# An antibody Fv against a charged helix and its neighbouring loops

This site asks a binder to cover hydrophobic side chains that are surrounded by charges of both signs. A short helix presents a tryptophan among several carboxylates and an arginine, then runs into a loop of isoleucine, proline and glycine, with more arginines nearby. Burying the nonpolar surface risks stripping water from charged groups that then need new partners. The target is a bacterial polymerase nucleotidyl transferase domain-containing protein, possibly just one domain of it.

Target sequence: MVARIVRRFHPDRVILFGSHARGTAGPDSDVDLLVVMPVEGSRREKAVEIGVALHGLRVAKDIVVTTSEDFEWRKEIPGTIERPAALEGRVLYARP

Starting Fv: VH: QITLKESGPTLVKPTQTLTLTCTFSGFSISTVGLLSSWIRQPPGKALEWLASILYNDRKFYNPSLKSRLTVTKDTSKNQVVLTMTNMDPVDTATYYCARMYGLGFDYWGQGTLVTVSS VL: DIQMTQSPSSLSTSVGDRVTITCRASQDISSDLAWYQQKPGKAPKLLIYDASKLQSGVASRFSGSGSGTDFTFTISSLQPEDVATYFCQQYLPLPWTFGQGTKLEIK

The predicted pose of the binder on its target:
Amino acid sequence: MVARIVRRFHPDRVILFGSHARGTAGPDSDVDLLVVMPVEGSRREKAVEIGVALHGLRVAKDIVVTTSEDFEWRKEIPGTIERPAALEGRVLYARP
Amino acid sequence: QITLKESGPTLVKPTQTLTLTCTFSGFSISTVGLLSSWIRQPPGKALEWLASILYNDRKFYNPSLKSRLTVTKDTSKNQVVLTMTNMDPVDTATYYCARMYGLGFDYWGQGTLVTVSS
Amino acid sequence: DIQMTQSPSSLSTSVGDRVTITCRASQDISSDLAWYQQKPGKAPKLLIYDASKLQSGVASRFSGSGSGTDFTFTISSLQPEDVATYFCQQYLPLPWTFGQGTKLEIK
Repeated sequence: MVARIVRRFHPDRVILFGSHARGTAGPDSDVDLLVVMPVEGSRREKAVEIGVALHGLRVAKDIVVTTSEDFEWRKEIPGTIERPAALEGRVLYARP
Repeated sequence: QITLKESGPTLVKPTQTLTLTCTFSGFSISTVGLLSSWIRQPPGKALEWLASILYNDRKFYNPSLKSRLTVTKDTSKNQVVLTMTNMDPVDTATYYCARMYGLGFDYWGQGTLVTVSS
Repeated sequence: DIQMTQSPSSLSTSVGDRVTITCRASQDISSDLAWYQQKPGKAPKLLIYDASKLQSGVASRFSGSGSGTDFTFTISSLQPEDVATYFCQQYLPLPWTFGQGTKLEIK
């Protein structure tokens, strides 16, 4: 999963969050991924592209895309997706 | 009761440096997740975000003005300070401080009009 | 930078009327949009955040909808105290940007 994202999209970071990161996932739990990468235009369209690339892997329905600049302030703000990813998430990939 | 209050000069001359202070009451600027911001409004025009500072001292600036802006905080006084260099008559505006705690700017100061003229 | 364009720029209508104001973002901002009310000589007041969520203490006649680039703000039944300028603000990418505002008046 992560290897395919890295190879095709060249992210800065891939972070697992939600129930899988907390260790409370059941067999039917969705995988929540935050993909930190450069984006021009729609982040929701980029999240769809990533989801399509992972098709056939029975993968997360909750792919969220953010930029490095926005991650740095949004991870501190209550109510953002970036905050729980930063607080409880597991970094699956980080660009060297 | 949460309040923010801007203080500082209301008249500055071109090229001078403006220093504005926002004093928070009823809430600590060190609260985890708090972002404090400076936003200005020229007469009859749209609001413009200038700068922000997080509880952990991380700072963000509007790129169009970054070379002229410095935002700092003094946690012992519960204050956030904006410094803006090389003031020009086009910088005449009402300057607001505001906080973001959660989504959106939920508390604002009453604003202070700063006039830049000879 | 993301441009926020509001329509109309001004509006004059009657007490009890339904008011609709639109805001268009130049790029997809998901639902990271807030609506503010600003009365003359006063600071802005947050009404709606996350495109559609009502801020605590705000009257239920105010509502918001939309996602992506097209957003709508509605006052279901205009009251005299609703005379103000209303504007949207995006808070997804920096720099955060504001709409130019819609001045609402009562006939």

Every structure and outcome here comes from computation, not from an experiment. H: and L: mark the binder's heavy and light chains, and target residues have no prefix. Numbering is sequential along each chain.

In the starting design, our first lead, H:F60, L:L94 and L:W96 gather around W73. H:L54 and H:Y55 meet E76, while H:L35, H:Y101 and H:L103 follow the loop from I77 to G79. Salt bridges join H:R58 to E72, L:D28 to R44 and L:D32 to R74.

## L:D32→Y

The substitution L:D32→Y, in CDR-L1, is predicted to be very harmful. The aspartate forms a salt bridge with R74, and with tyrosine the Fv has no reliable placement on the target. The likely problem is that a bulky neutral ring deprives the arginine of its countercharge and may crowd it too.

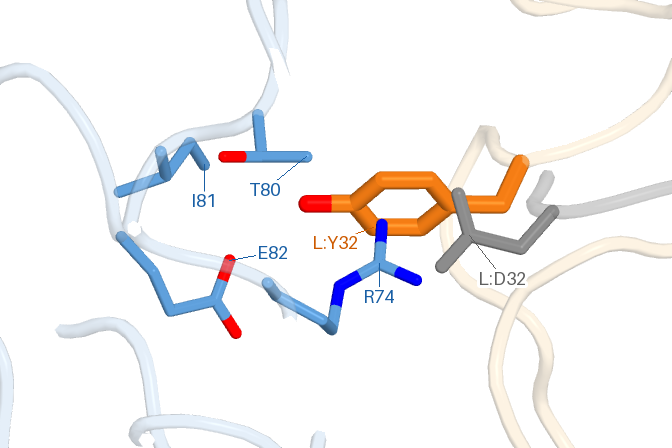
L:D32→Y near R74, T80, I81 and E82, with the old side chain in gray, the new one in orange and target residues in blue. Throughout, dashed lines are the polar contacts of just the one model drawn; only those that persist from model to model count as bonds in the text.

## H:L35→D

With H:L35→D in CDR-H1, the mutant ranks far lower than the current lead. Leucine rests against I77, an ordinary hydrophobic pairing, whereas the aspartate version yields no trustworthy complex. A carboxylate here would probably have to shed water with nothing to compensate it.

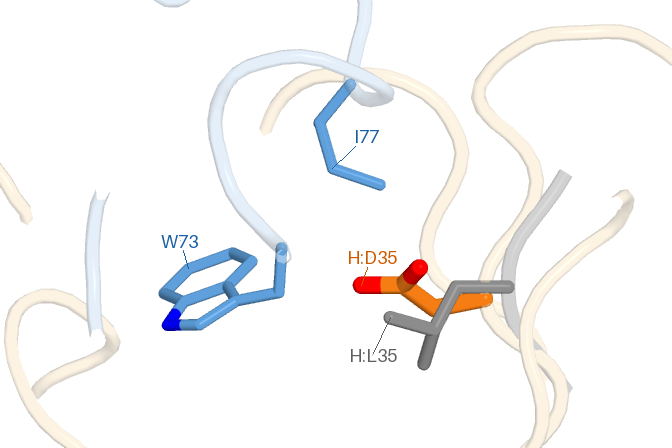
H:L35→D laid onto the lead's pose, beside W73 and I77.

## H:L35→Y + H:Y101→W

The predicted effect of H:L35→Y + H:Y101→W is strongly negative. In the current lead, H:L35 contacts I77 and H:Y101, in CDR-H3, lies against P78. The mutant's position is uncertain, so its contacts cannot be read. Both side chains grow and may overfill the space along this loop, but either could be responsible.

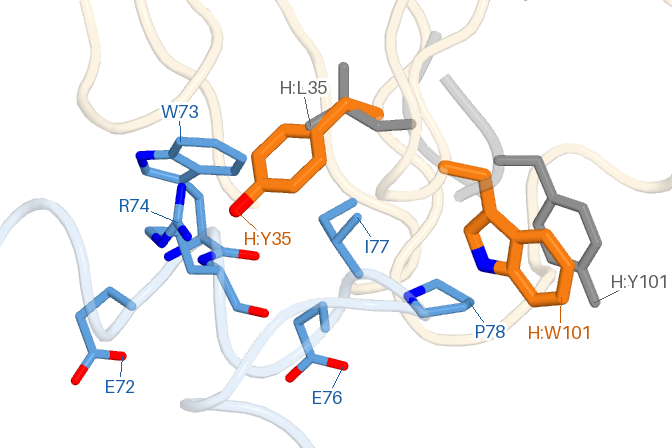
H:L35→Y + H:Y101→W overlaid on the lead's pose, with target residues including W73, I77 and P78.

## H:G102→Y + H:L103→F

Placing aromatics side by side in CDR-H3, with H:G102→Y + H:L103→F, gives a mutant that ranks much lower. The glycine only grazes I77 and P78, and the leucine sits against G79. No dependable arrangement emerges with the rings. Because G79 has no side chain, the binder approaches the target backbone here and may have little room to spare. Losing glycine's flexibility could also distort CDR-H3.

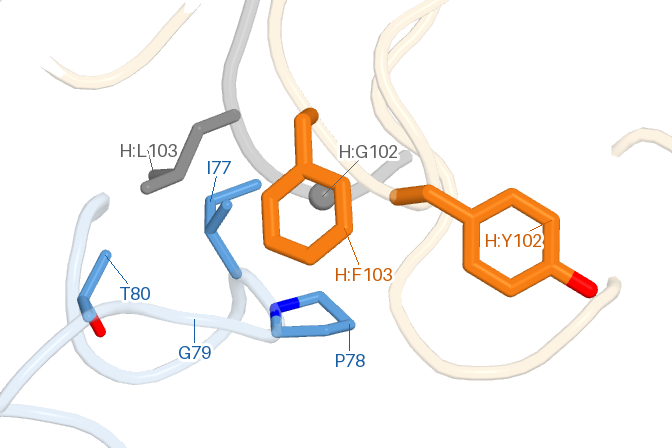
H:G102→Y + H:L103→F placed on the lead's pose, alongside I77, P78, G79 and T80.

## H:N56→R

In CDR-H2, H:N56→R has a large negative predicted effect. The asparagine makes only glancing contact with E76. An arginine could in principle pair with that glutamate, but the mutant has no well-defined binding mode. The contacts do not explain why, although they do show that an opposite charge nearby is no guarantee of a gain.

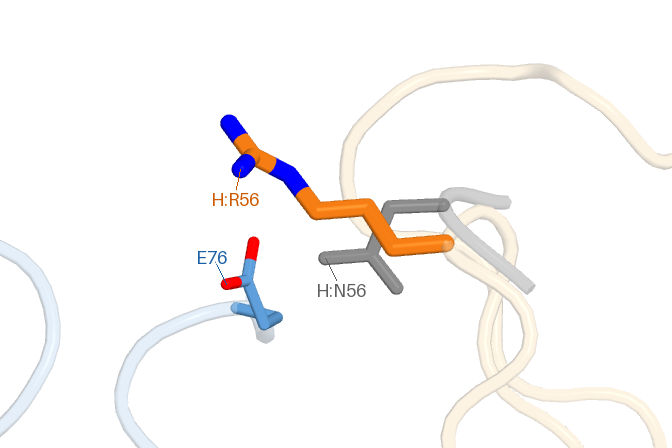
H:N56→R next to E76.

## H:Y101→I + L:P93→L

Together, H:Y101→I + L:P93→L are predicted to be very harmful. The tyrosine covers P78, while the CDR-L3 proline lightly brushes R43 and D70. The mutant cannot be placed with confidence. Isoleucine lacks the flat face that suits a proline ring, and leucine brings a larger nonpolar group toward charged residues, but their effects cannot be separated.

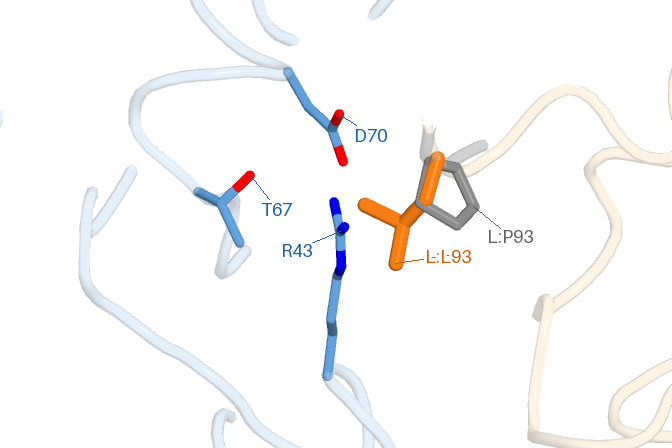
L:P93→L superimposed on the lead's pose, near R43, T67 and D70.

## L:D28→E + L:S30→W

The CDR-L1 mutant L:D28→E + L:S30→W ranks far below the current lead. L:D28 hydrogen-bonds to S42 and forms a salt bridge with R44, which L:S30 just reaches. After the substitutions, the modelled complex is too uncertain to interpret. Glutamate keeps the charge but moves it outward, and tryptophan adds considerable bulk, so either might upset the fit around R44.

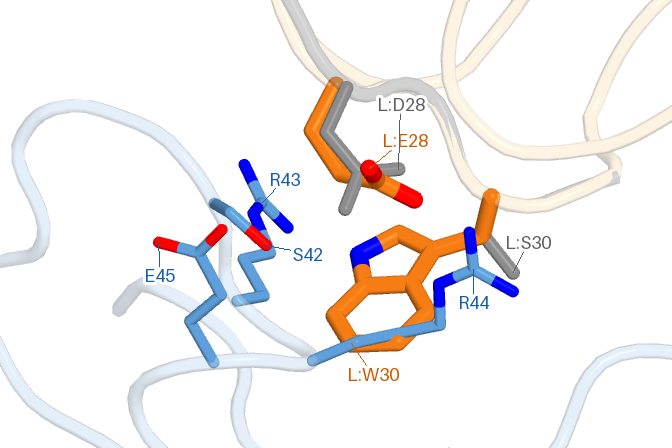
L:D28→E + L:S30→W laid onto the lead's pose, with S42, R43, R44 and E45.

## L:P93→A

On its own, L:P93→A in CDR-L3 is predicted to be very helpful, and this mutant becomes the current lead. Alanine skims R43 and D70 much as proline does, so the differences lie elsewhere. H:L35 gains contact with W73, and H:F60 with E69 and E72. Meanwhile H:R58 loses its packing and salt bridge with E72, and H:Y101 no longer lies against P78.

Proline restricts the backbone, and a plausible reading is that a small, less constrained residue lets the Fv settle differently on the helix. The earlier leucine also removes the ring, but it is larger and comes with a second substitution.

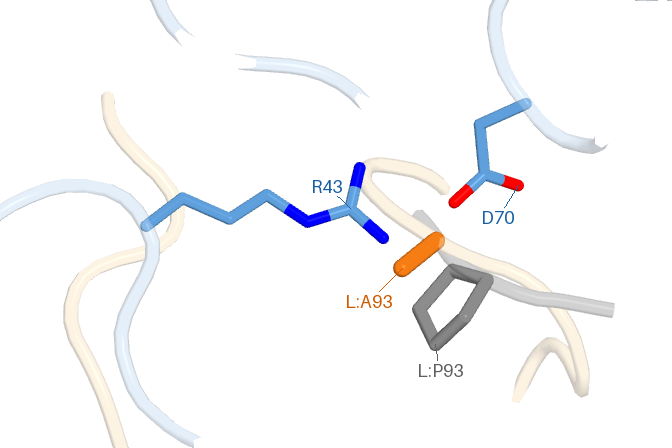
L:P93→A beside R43 and D70.

## L:A93→P + L:W96→L

For L:A93→P + L:W96→L, both in CDR-L3, the predicted effect is negative. Proline keeps the faint contact with R43 and D70, and leucine still meets W73. L:L92 now leans on R74 but loses the backbone hydrogen bond it makes to that residue in the current lead, and H:L35 loses its packing with I77. The returning proline could account for the decline, so leucine itself is not shown to be harmful.

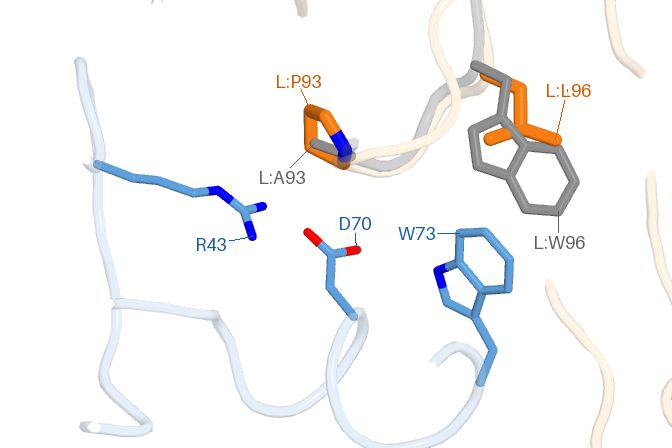
L:A93→P + L:W96→L with R43, D70 and W73.

## H:R58→H + L:L94→Y

Combining H:R58→H + L:L94→Y produces a mutant that ranks much lower. H:R58, in CDR-H2, now scarcely reaches E72. L:L94, in CDR-L3, is closely engaged, nestling against E69 and W73 and making a backbone hydrogen bond to D70. The mutant has no convincing placement. A tyrosine too large for the leucine's niche is the more obvious suspect, though the histidine cannot be cleared.

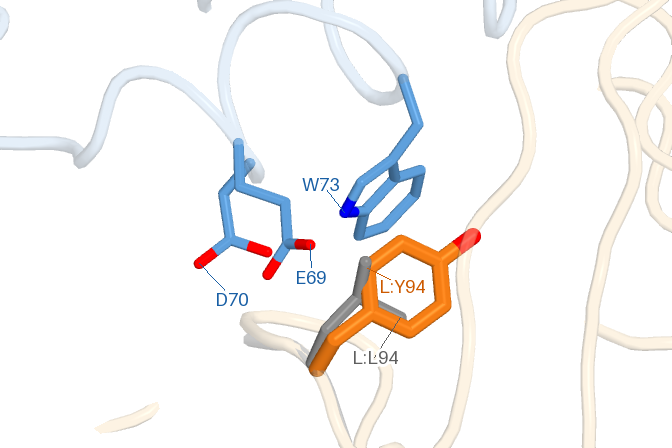
L:L94→Y overlaid on the lead's pose, against E69, D70 and W73.

## H:S30→D + L:W96→F

The pair H:S30→D + L:W96→F is predicted to be helpful, and both substitutions join L:A93 in the current lead. Neither serine nor aspartate at H:30, in CDR-H1, makes a lasting target contact. Phenylalanine at L:96 preserves the contact with W73, while H:L35 loses its packing against W73 and I77.

The smaller aromatic ring may fit W73 more comfortably, and the aspartate may act through long-range electrostatics or loop shape. The contacts offer no clear explanation, and neither substitution can take the credit alone.

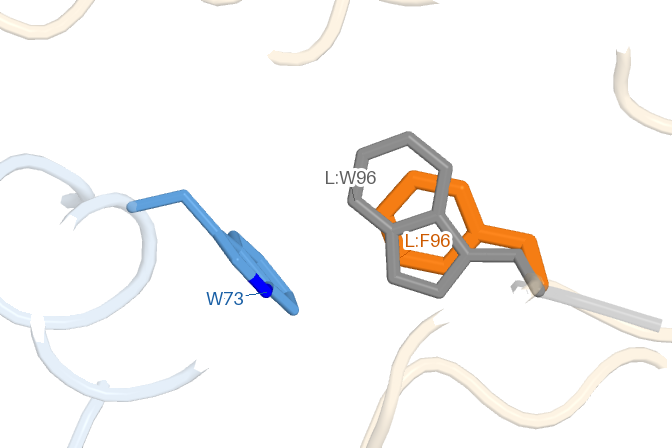
L:W96→F against W73.

## H:R58→K

The conservative substitution H:R58→K is predicted to be harmless, ranking about level with the current lead, which keeps its arginine. Lysine, like arginine, makes only marginal contact with E72. That fits a peripheral position where the shape of the cation matters little, although it does not test whether the charge is needed.

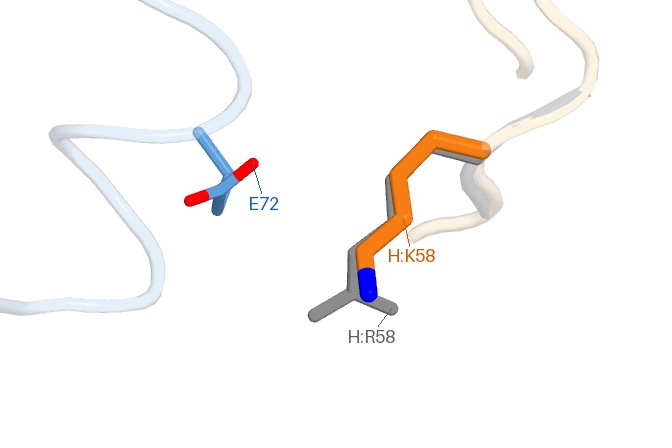
H:R58→K near E72.

## H:D30→S + L:A93→P

The double reversion H:D30→S + L:A93→P has a strongly negative predicted effect. H:30 still has no stable partner, and L:93 stays at the fringe of R43 and D70. However, the backbone hydrogen bond from L:L92 to R74 disappears again. Both mutants that restore proline lose this bond, suggesting that L:93 acts by positioning the neighbouring backbone. Removing the aspartate may also contribute.

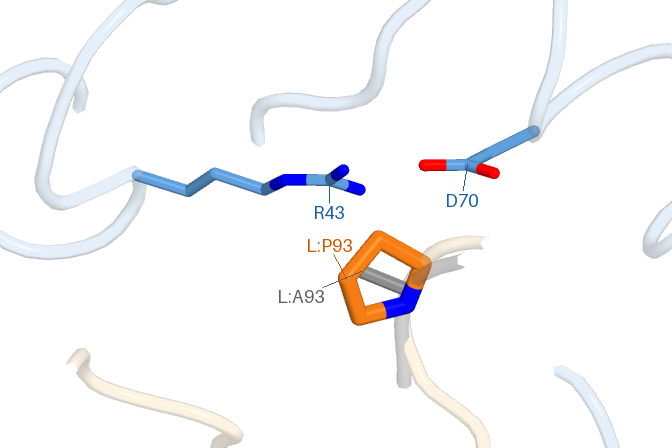
L:A93→P beside R43 and D70.

## H:L54→H

With H:L54→H in CDR-H2, the design ranks far lower. Leucine lies against W73 and E76. Histidine keeps those contacts, reaches I77 and hydrogen-bonds to the W73 backbone, and L:Q27 also gains contact with S42. These additions do not explain the result. Perhaps burying a polar imidazole costs more than its hydrogen bond returns, in a spot that suits an aliphatic side chain.

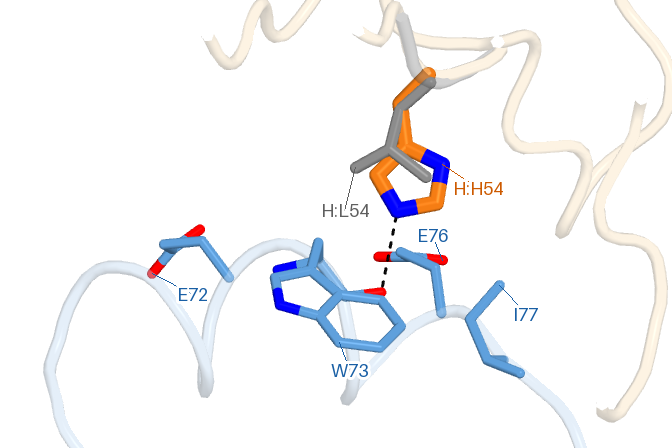
H:L54→H among E72, W73, E76 and I77.

## H:L103→V + L:D28→K

The mutant carrying H:L103→V + L:D28→K ranks far below the current lead. In CDR-H3, leucine's close fit against G79 gives way to valine's loose contact along I77 to T80. In CDR-L1, lysine still lies against R44, but puts a positive charge where a negative one faced the arginine. Shorter reach and charge repulsion are both reasonable explanations, and this mutant does not distinguish them.

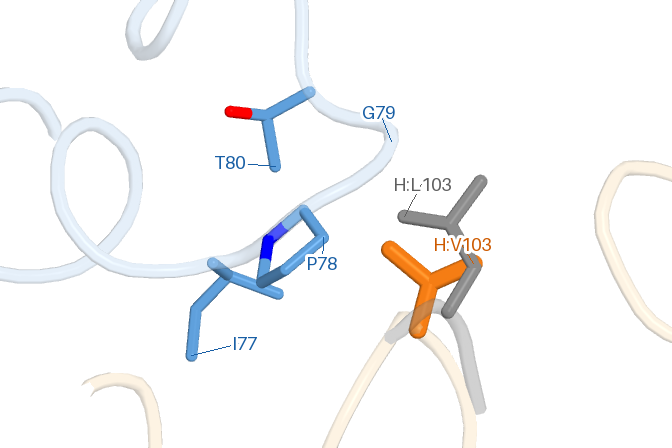
H:L103→V alongside I77, P78, G79 and T80.

## The design with H:S30→D + L:P93→A + L:W96→F

The best design overall carries H:S30→D + L:P93→A + L:W96→F. It ranks far higher than the start, and its interface is predicted with confidence.

Final Fv: VH: QITLKESGPTLVKPTQTLTLTCTFSGFSIDTVGLLSSWIRQPPGKALEWLASILYNDRKFYNPSLKSRLTVTKDTSKNQVVLTMTNMDPVDTATYYCARMYGLGFDYWGQGTLVTVSS VL: DIQMTQSPSSLSTSVGDRVTITCRASQDISSDLAWYQQKPGKAPKLLIYDASKLQSGVASRFSGSGSGTDFTFTISSLQPEDVATYFCQQYLALPFTFGQGTKLEIK

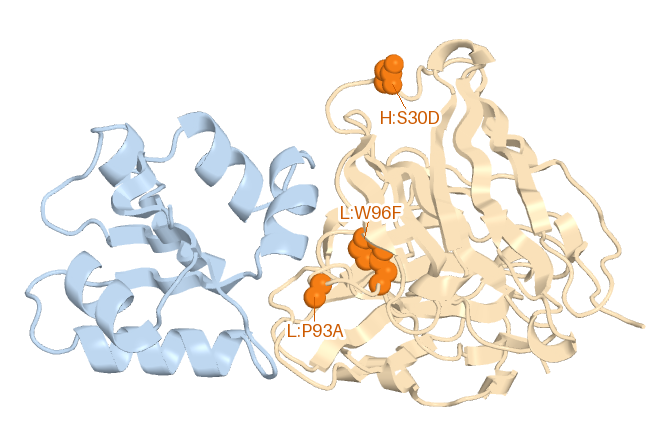
The whole final complex, with the target in pale blue, the binder in pale orange and the side chains of H:D30, L:A93 and L:F96 as orange spheres.

## What this target wants from a binder

The predictions favor a hydrophobic collar around W73, built from leucines at H:54 and L:94 and phenylalanines at H:60 and L:96. The support for L:F96 comes only in company with H:D30. Along the target's adjacent loop, H:M100 covers I77 in the final model, and H:L103 has the length to reach G79.

Around this core, the favored designs give the target's charges polar partners. L:D32 forms a salt bridge with R74, L:D28 keeps an acid beside R44, and H:Y55 hydrogen-bonds to E76. CDR-L3 adds backbone hydrogen bonds from L:Y91 and L:L92 to R74, and from L:L94 to D70. Alanine in place of proline at L:93 is the clearest single gain, apparently through loop geometry.

The predictions argue against replacing the acid at L:32 with tyrosine, putting aspartate at H:35 or histidine at H:54, and introducing arginine at H:56. Paired substitutions also caution, less specifically, against larger aromatics in CDR-H3 or at H:35, L:30 and L:94, a shorter side chain at H:103, and a positive charge at L:28. Overall, they favor snug nonpolar packing and a well-placed CDR-L3 backbone over added bulk or extra contacts.